User: Which surface of the archaeal large ribosomal subunit protein eL31 does this antibody Fv cover?
Target: MEERIYTVPLRRHFLKKTRVKRAKAAVNALRRFVKRHMKVEEDELIRIDPKVNEAIWARGAKKPPARIKVLVQKVRREDETHVVYVKLPEEES
Starting Fv: VH: EVQLVESGGGVVQPGRSLRLSCAASGFTGSIYMVHWVRQAPGRGLEWVAVIRLKKDKKHYVDSVKGRFTISRDNSKNTLYLQMNSLRAEDTAVYFCASEDKENYEGFNYWGQGTLVTVSS VL: DIQMTQSPSSLSASVGDRVTITCRASQSVEILLNWYQQKPGKAPNLLIFAGSMLLSGVPSRFSGSGSGTEFTLTISSLQPEDFAAYYCLQDFKYPFTFGQGTRLEIK

Predicted starting complex, target first:
Amino acid sequence: MEERIYTVPLRRHFLKKTRVKRAKAAVNALRRFVKRHMKVEEDELIRIDPKVNEAIWARGAKKPPARIKVLVQKVRREDETHVVYVKLPEEES
Amino acid sequence: EVQLVESGGGVVQPGRSLRLSCAASGFTGSIYMVHWVRQAPGRGLEWVAVIRLKKDKKHYVDSVKGRFTISRDNSKNTLYLQMNSLRAEDTAVYFCASEDKENYEGFNYWGQGTLVTVSS
Amino acid sequence: DIQMTQSPSSLSASVGDRVTITCRASQSVEILLNWYQQKPGKAPNLLIFAGSMLLSGVPSRFSGSGSGTEFTLTISSLQPEDFAAYYCLQDFKYPFTFGQGTRLEIK
């Protein structure tokens, strides 16, 4: 399993959109970032934890965060299918 | 949203064949894999087989290899499970379940199941 | 094949209790462990995927933890509607395998 923490810039990507589309654009920017940095193939899966999606949408469609810190885990199934999970980092105690 | 409906279950004698159908509706273009899972009466769940739709790659549990075959009709969004040389231990409710590509929605849509009874 | 062993096989608990169900794999499945709930006569419902990710719409009293060979499902404050069977599923290596199930009964 490959595991990395990223702080993903979102703002420059969602500022291109009308205000009501910005949270969706932020999620799409996160997905593209992960696809590029984890070298995800077209037939491989990126699964975003609902909690990450909630964090991006927390202030509504118009006000996504400028950046988001995520933990990204890439797992290879035995048949060479990779699955990439995107979750919030665990809180430090 | 994806909806799955199984059909084709029934009562058959050992050694005979049945073909189950799994008909998909809704946003079926996001379906990545479709699994067959069975549950004998009063028993737990058993994974049976899968197809990875884009690659047409199939895997089966050993107890059904050579007897069960997944096929599909692309024009009808329907998958089939051809079950040959049926045995009493194949008696179960058969579910199809889809694995979806979507990144922030649930990805485990299940049908209602169809009962297959193999008895003499 | 990877064998999945659940414990306990059955459990009785009261509303409000904290319940823990454990699933152990015969070899590492990394994080590829899923938890399902099944009510009598119904299809299973996915609760948790990738060991710890709660599916959208599932109550927050459900949580999952673990990696490698040992995983837990926790219900922090048991509700009457949580009466069901619970199954883990590894989807790391073919053939995919379920645990034998845990029947949760409400006192």
């Amino acid at each position: 399993m490959e595991e990395r923490i990223y702080t993903v810039p979102l703002r420059r990507h969602f500022l291109k959109k009308t205000r009501v589309k910005r949270a969706k654009a932020a999620v799409n920017a996160l997905r593209r970032f992960v696809k590029r940095h984890m070298k995800v193939e077209e037939d491989e899966l990126i699964r975003i934890d609902p909690k990450v999606n909630e964090a991006i949408w927390a202030r509504g469609a118009k006000k996504p965060p400028a950046r988001i810190k995520v933990l990204v885990q890439k797992v290879r199934r035995e048949d060479e299918t990779h699955v990439v999970y995107v979750k919030l980092p665990e809180e430090e105690s | 949203e994806v909806q799955l409906v199984e059909s084709g279950g029934g009562v058959v004698q050992p050694g005979r064949s049945l073909r189950l159908s799994c008909a998909a509706s809704g946003f079926t273009g996001s379906i990545y894999m479709v699994h067959w899972v069975r549950q004998a009466p009063g028993r737990g769940l058993e994974w049976v087989a899968v197809i990875r739709l884009k690659k047409d790659k199939k895997h089966y549990v050993d107890s059904v290899k050579g007897r069960f075959t997944i096929s599909r009709d692309n024009s009808k969004n329907t998958l089939y499970l051809q079950m040959n040389s049926l045995r009493a231990e194949d008696t179960a409710v058969y579910f199809c379940a889809s694995e979806d590509k979507e990144n922030y929605e649930g990805f485990n849509y299940w049908g209602q199941g169809t009962l297959v009874t193999v008895s003499s | 094949d990877i064998q999945m062993t659940q414990s306990p096989s059955s459990l009785s608990a009261s509303v409000g209790d904290r319940v823990t169900i454990t699933c152990r794999a015969s070899q590492s499945v990394e994080i590829l462990l899923n938890w399902y709930q099944q009510k009598p006569g119904k299809a299973p419902n996915l609760l948790i995927f990738a060991g710890s990710m709660l599916l959208s719409g599932v109550p927050s009293r459900f949580s999952g933890s673990g990696s490698g060979t040992e995983f837990t499902l926790t219900i922090s404050s048991l509700q009457p509607e949580d009466f069901a069977a619970y199954y883990c599923l590894q989807d790391f290596k073919y053939p995919f395998t379920f645990g034998q199930g845990t029947r949760l009964e409400i006192k």

Advisor: Mostly strands bearing R47, V75, R77 and Y85, bordered by acidic loops at D43 and E78. All structures and binding outcomes here come from computation rather than measurement. HC and LC mark the antibody's heavy and light chains, each numbered sequentially; unprefixed residues are the target's. Each trial is compared with the reference, the best design so far.

User: Should I expect HC Y104G to boost binding?

Advisor: No, expect about the same. Glycine removes the CDR-H3 ring that rests on N53 and only grazes R47. New contacts from HC K101 to E42 and L45 may compensate. The starting design remains the reference.

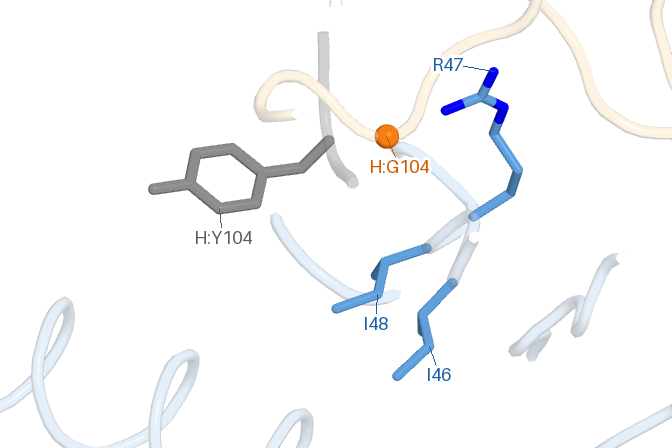
HC Y104G near I46, R47 and I48, with the old binder overlaid on the new pose (old side chain gray, new orange, target blue). Throughout, dashed lines are the polar contacts of just the one model drawn; only those that persist from model to model count as bonds in the text.

User: Does LC E30I bind less or more avidly?

Advisor: About equally, by prediction, so it is not kept. In CDR-L1, glutamate and isoleucine both lie against M1 and V75.

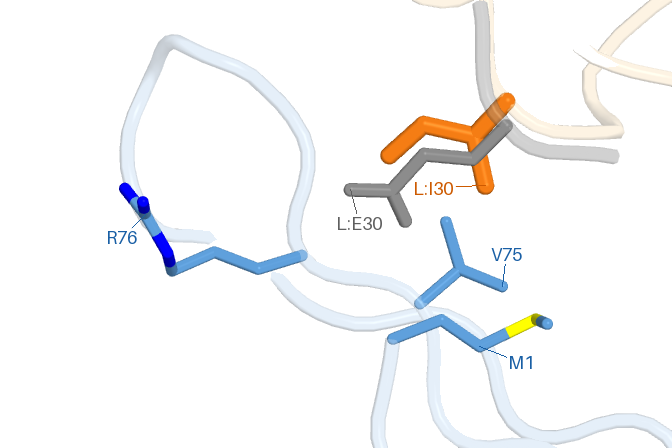
LC E30I beside M1, V75 and R76.

User: Does HC N103F with LC I31H enhance affinity?

Advisor: No, predicted affinity is greatly diminished. In the reference, HC N103 in CDR-H3 meets I48, while LC I31 in CDR-L1 covers M1, Q73, V75 and Y85. The variant has no reliable pose, so crowding by phenylalanine and polarity from histidine are only possible causes.

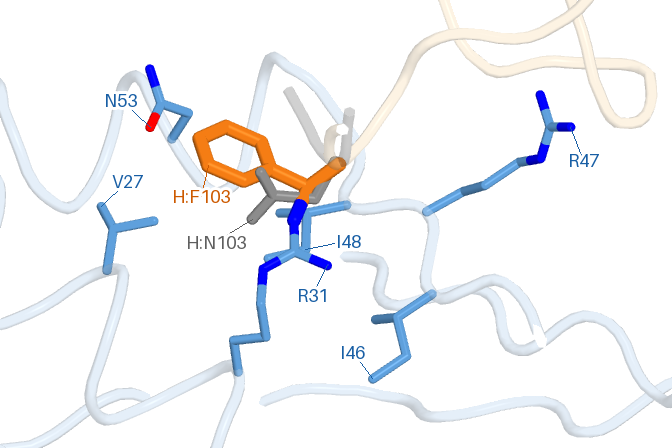
HC N103F near R31, R47 and I48.

User: Do HC D100N, HC N103G and LC F96W together retain, exceed or fall short of the reference's binding?

Advisor: They exceed it in the model, and all three carry forward. In CDR-H3, HC N100 keeps the backbone hydrogen bond to R47. HC G103 trades packing on I48 for another such bond, and HC E105 adds one too. In CDR-L3, LC W96 reaches R77, where phenylalanine had no stable contact. Glycine may let the loop settle around R47, but no substitution is tested alone.

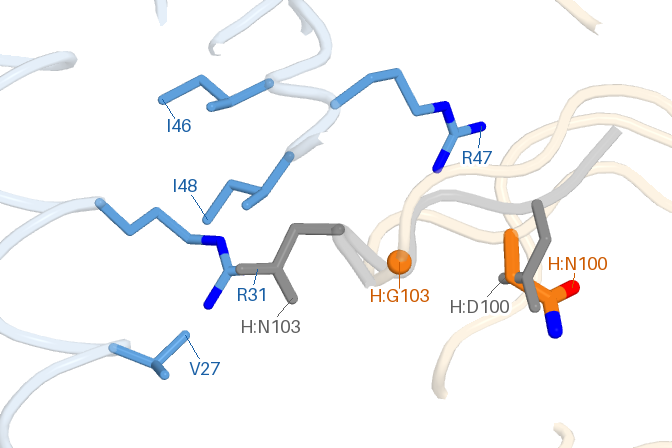
HC N103G and HC D100N near I46, R47 and I48.

User: Consider LC E30I on this background. Does it raise, lower or preserve binding?

Advisor: It raises predicted binding and joins the reference. Isoleucine again replaces glutamate against M1 and V75, plausibly suiting those nonpolar neighbors. LC F92 gains packing on E78, while the HC E105 bond and LC W96 contact disappear. The contacts don't explain why it helps only now.

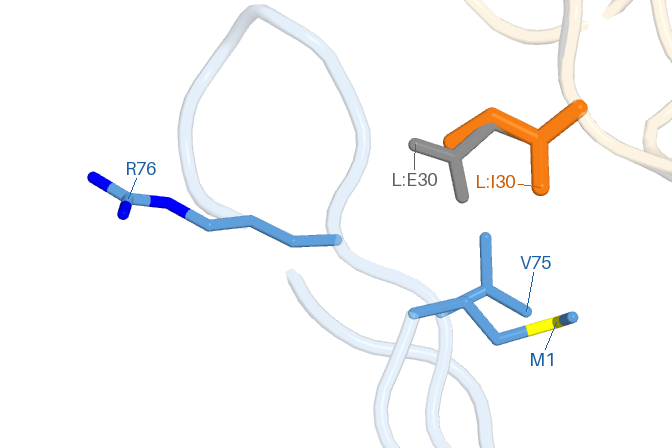
LC E30I in the updated background, beside M1, V75 and R76.

User: Should I worry about LC L32D?

Advisor: Yes, binding is predicted to worsen. This CDR-L1 leucine sits against V75, R77 and Y85. Aspartate forms a salt bridge with R77 and a hydrogen bond to Y85 but leaves V75. Those bonds probably cannot repay the cost of burying a charge and losing nonpolar packing.

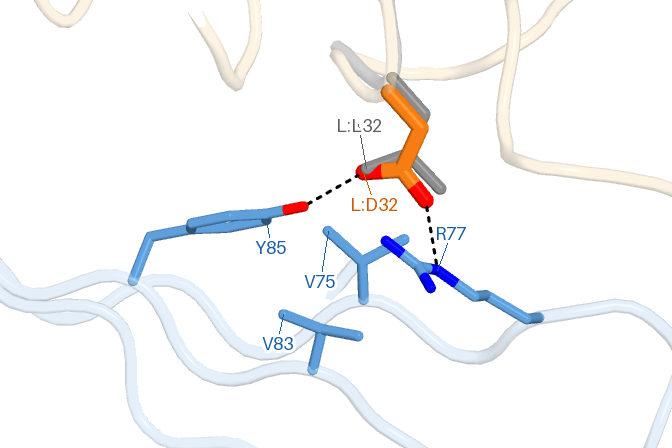
LC L32D among V75, R77 and Y85.

User: Should I expect a boost from LC M53L with LC D91I?

Advisor: Yes, a boost is likely, and both enter the reference. In CDR-L2, LC L53 keeps methionine's contacts with D49 and K87 but loses Y85. In CDR-L3, LC I91 gives up a salt bridge and hydrogen bond with R77, merely brushing it and Y85. Meanwhile HC E102 meets R31 and HC F107 meets R47. Removing a partly buried charge may help, though neither substitution is isolated.

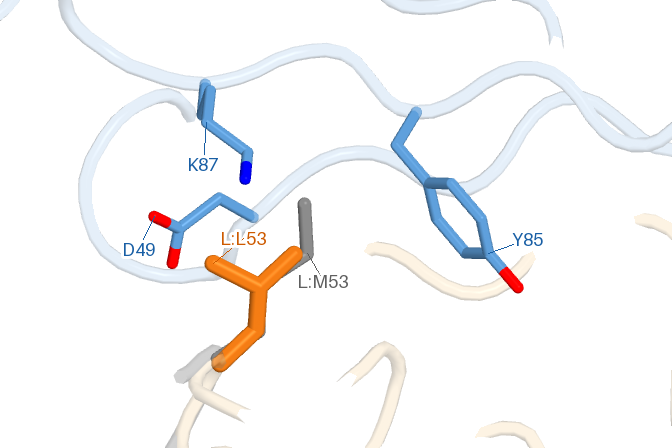
LC M53L beside D49, Y85 and K87.

User: Is LC L55Y a weaker or stronger binder?

Advisor: Neither, as modelled, and it is not kept. Both side chains only skim P50 from CDR-L2, so the ring adds little. HC R52 loses its hydrogen bond to the D43 backbone.

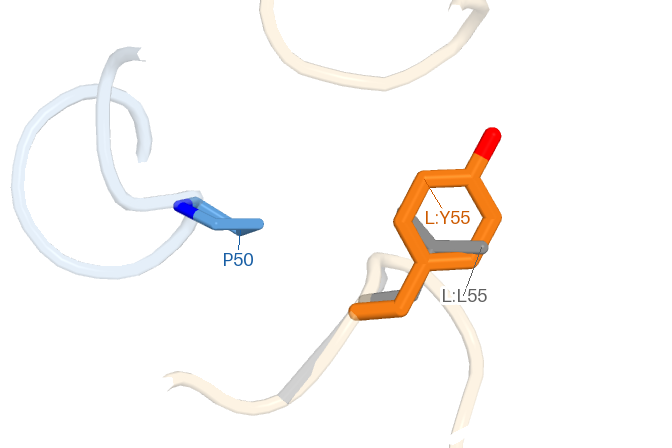
LC L55Y near P50.

User: Do HC E102Y, LC F49M and LC S52W together improve affinity?

Advisor: No, computed affinity falls sharply. In CDR-H3, HC Y102 abandons R31, and framework residue LC M49 loses phenylalanine's hold on P50 and Y85. In CDR-L2, LC W52 covers D49 and K87, where serine hardly reaches K87. HC K101 and HC F107 also release R47. The losses may outweigh the added packing.

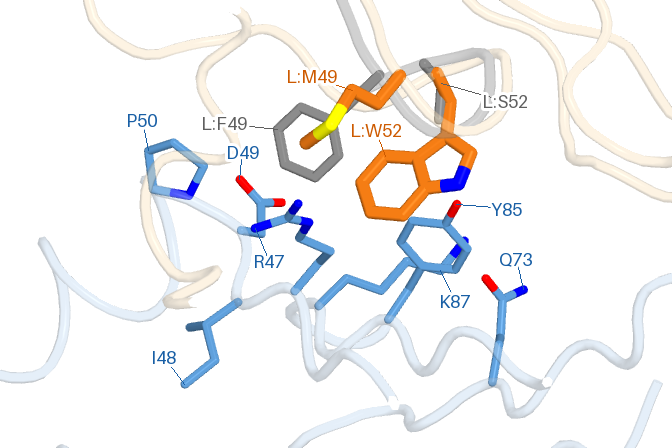
LC F49M and LC S52W near D49, P50, Y85 and K87.

User: Do HC M33H, HC K101A and LC L32Y together match, exceed or fall short of the reference?

Advisor: They fall far short in predicted binding. In the reference, HC M33 in CDR-H1 grazes R77, HC K101 in CDR-H3 hydrogen-bonds to E42 and R47, and LC L32 lies on V75 and Y85. No trustworthy pose emerges, so the cause stays unresolved.

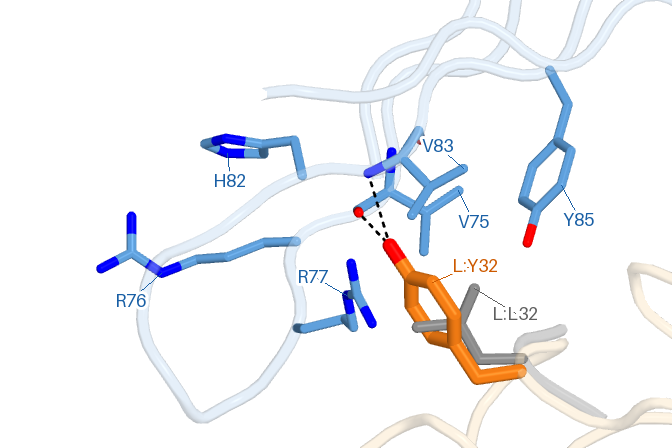
LC L32Y near V75, R77 and Y85.

User: Consider HC G103W, HC F107G and LC I31Y. What happens to binding?

Advisor: They lower it greatly in the model. HC W103 presses on R31, R47 and I48, which glycine barely reaches, while HC G107, also in CDR-H3, loses R47. LC Y31 keeps isoleucine's partners and adds a hydrogen bond to Q73. HC E102 loses R31 and LC I30 loses M1, so the new rings may displace their neighbors.

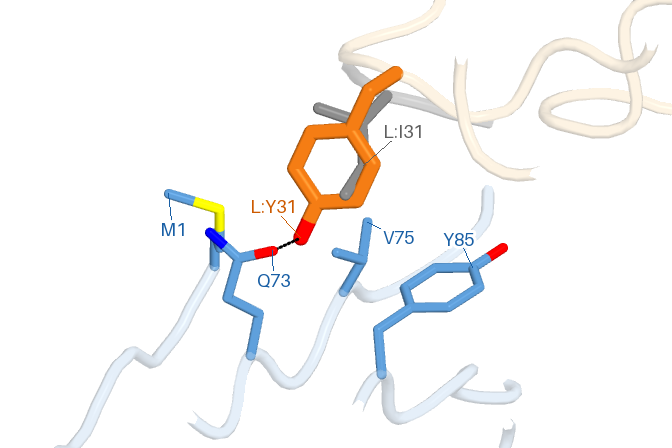
LC I31Y among M1, Q73, V75 and Y85.

User: Is HC M33A with LC F92L cause for concern?

Advisor: Yes, weaker binding is expected. Alanine loses methionine's faint touch on R77. In CDR-L3, LC L92 keeps the backbone bond with E78 but loses the ring's packing on R77 and E78. That loss may matter, though the pair is not separated, and new salt bridges elsewhere do not rescue it.

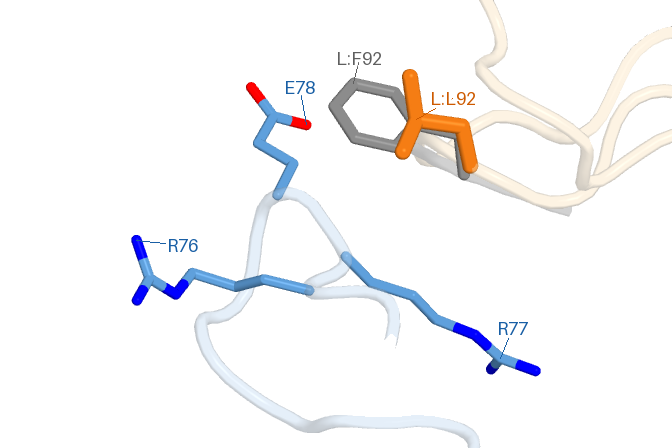
LC F92L beside R76, R77 and E78.

User: Should I expect LC F92Y to boost binding?

Advisor: No, expect little change; the reference stands. Tyrosine preserves both the packing and the backbone bond, suggesting either ring serves here.

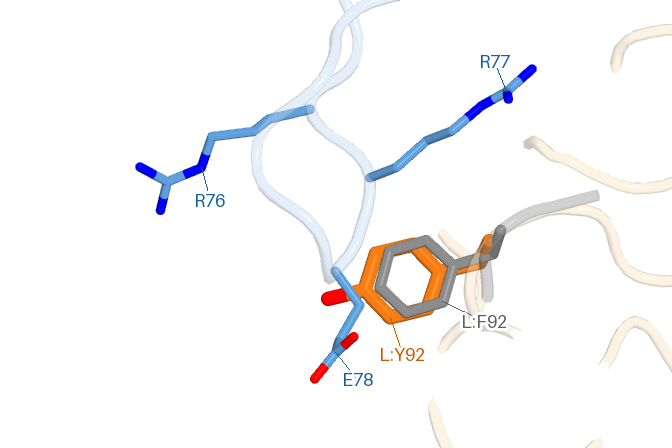
LC F92Y beside R76, R77 and E78.

User: With HC Y104W, LC I30Y and LC S52Y, is binding less or more avid?

Advisor: Far less avid, by prediction. HC W104 keeps tyrosine's contacts with V27 and N53, LC Y30 holds V75 but loses M1, and LC Y52 gains packing and a hydrogen bond at K87. HC R52 and HC K101 lose hydrogen bonds to D43 and R47, respectively. The combined bulk may shift the fit.

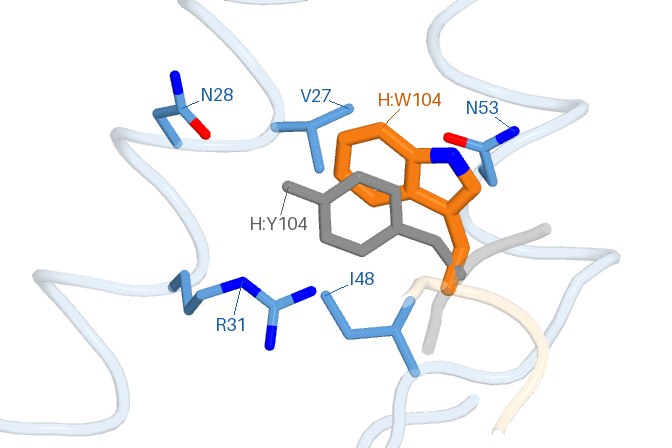
HC Y104W near V27, R31 and N53.

User: Does HC E105L enhance affinity?

Advisor: No, modelled affinity is much diminished. This CDR-H3 glutamate has no steady target contact in the reference, and leucine only brushes R47. Yet HC K101 loses E42, HC E102 loses R31, and HC R52 loses its D43 backbone bond and approaches the like-charged R77. Glutamate may support the loop's shape or offset the nearby positive charge.

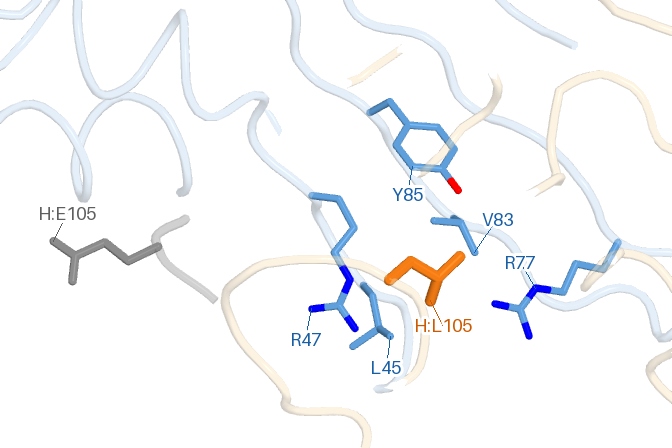
HC E105L near L45, R47 and R77, with the old binder overlaid on the new pose.

User: Do LC L32Q and LC I91Q together retain, exceed or fall short of the reference's binding?

Advisor: They fall short in the prediction. LC Q32 keeps V75 and Y85, adding contact with R77 and a hydrogen bond to Y85. LC Q91 still grazes R77 but no longer Y85. Polar groups may be costly here even when they find partners.

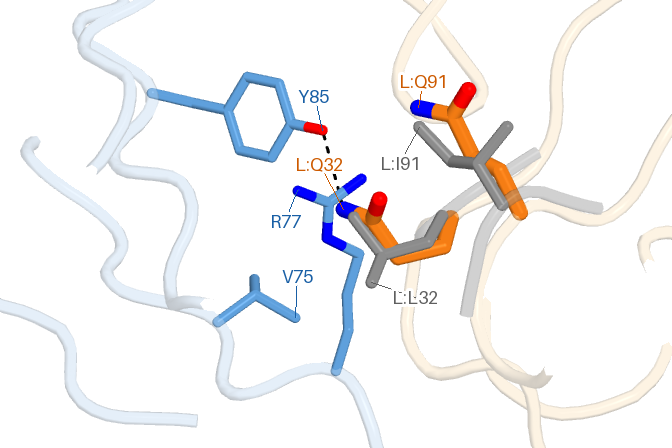
LC L32Q and LC I91Q near V75, R77 and Y85.

User: Which design is best overall, and what does this target want?

Advisor: The best carries HC D100N and HC N103G with LC E30I, LC M53L, LC D91I and LC F96W. Its predicted binding is far better than the start's.
Final Fv: VH: EVQLVESGGGVVQPGRSLRLSCAASGFTGSIYMVHWVRQAPGRGLEWVAVIRLKKDKKHYVDSVKGRFTISRDNSKNTLYLQMNSLRAEDTAVYFCASENKEGYEGFNYWGQGTLVTVSS VL: DIQMTQSPSSLSASVGDRVTITCRASQSVIILLNWYQQKPGKAPNLLIFAGSLLLSGVPSRFSGSGSGTEFTLTISSLQPEDFAAYYCLQIFKYPWTFGQGTRLEIK

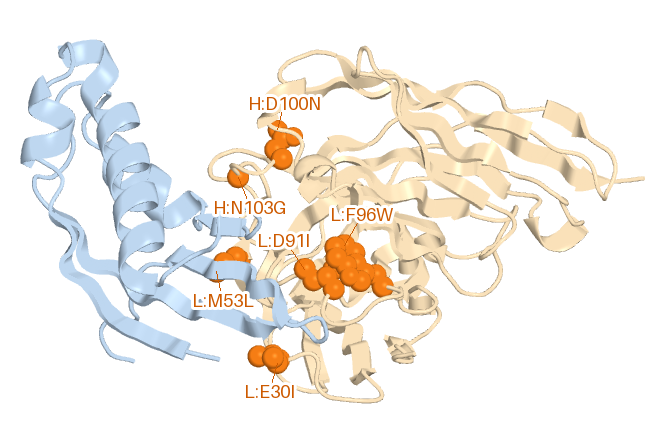
The final complex, with the target pale blue, the binder pale orange and substituted side chains as orange spheres.

The predictions favor compact nonpolar side chains at LC 30, 31 and 32 over M1, V75 and Y85, with LC F49 against P50 and Y85, and an aromatic ring at LC 92 against R77 and E78.

The heavy chain supplies most of the polar contacts. HC Y32 and HC R52 hold D43, HC E99 pairs with R47, and the backbones of HC N100 and HC K101 hydrogen-bond to R47. The models favor keeping HC E105 despite its lack of direct contact, and glycine at HC 103, although its effect is never isolated.

They disfavor aspartate at LC 32 and the tested combinations that add large rings at HC 103 or LC 30, 31, 32 or 52. An extra salt bridge or hydrogen bond does not by itself mean better predicted binding.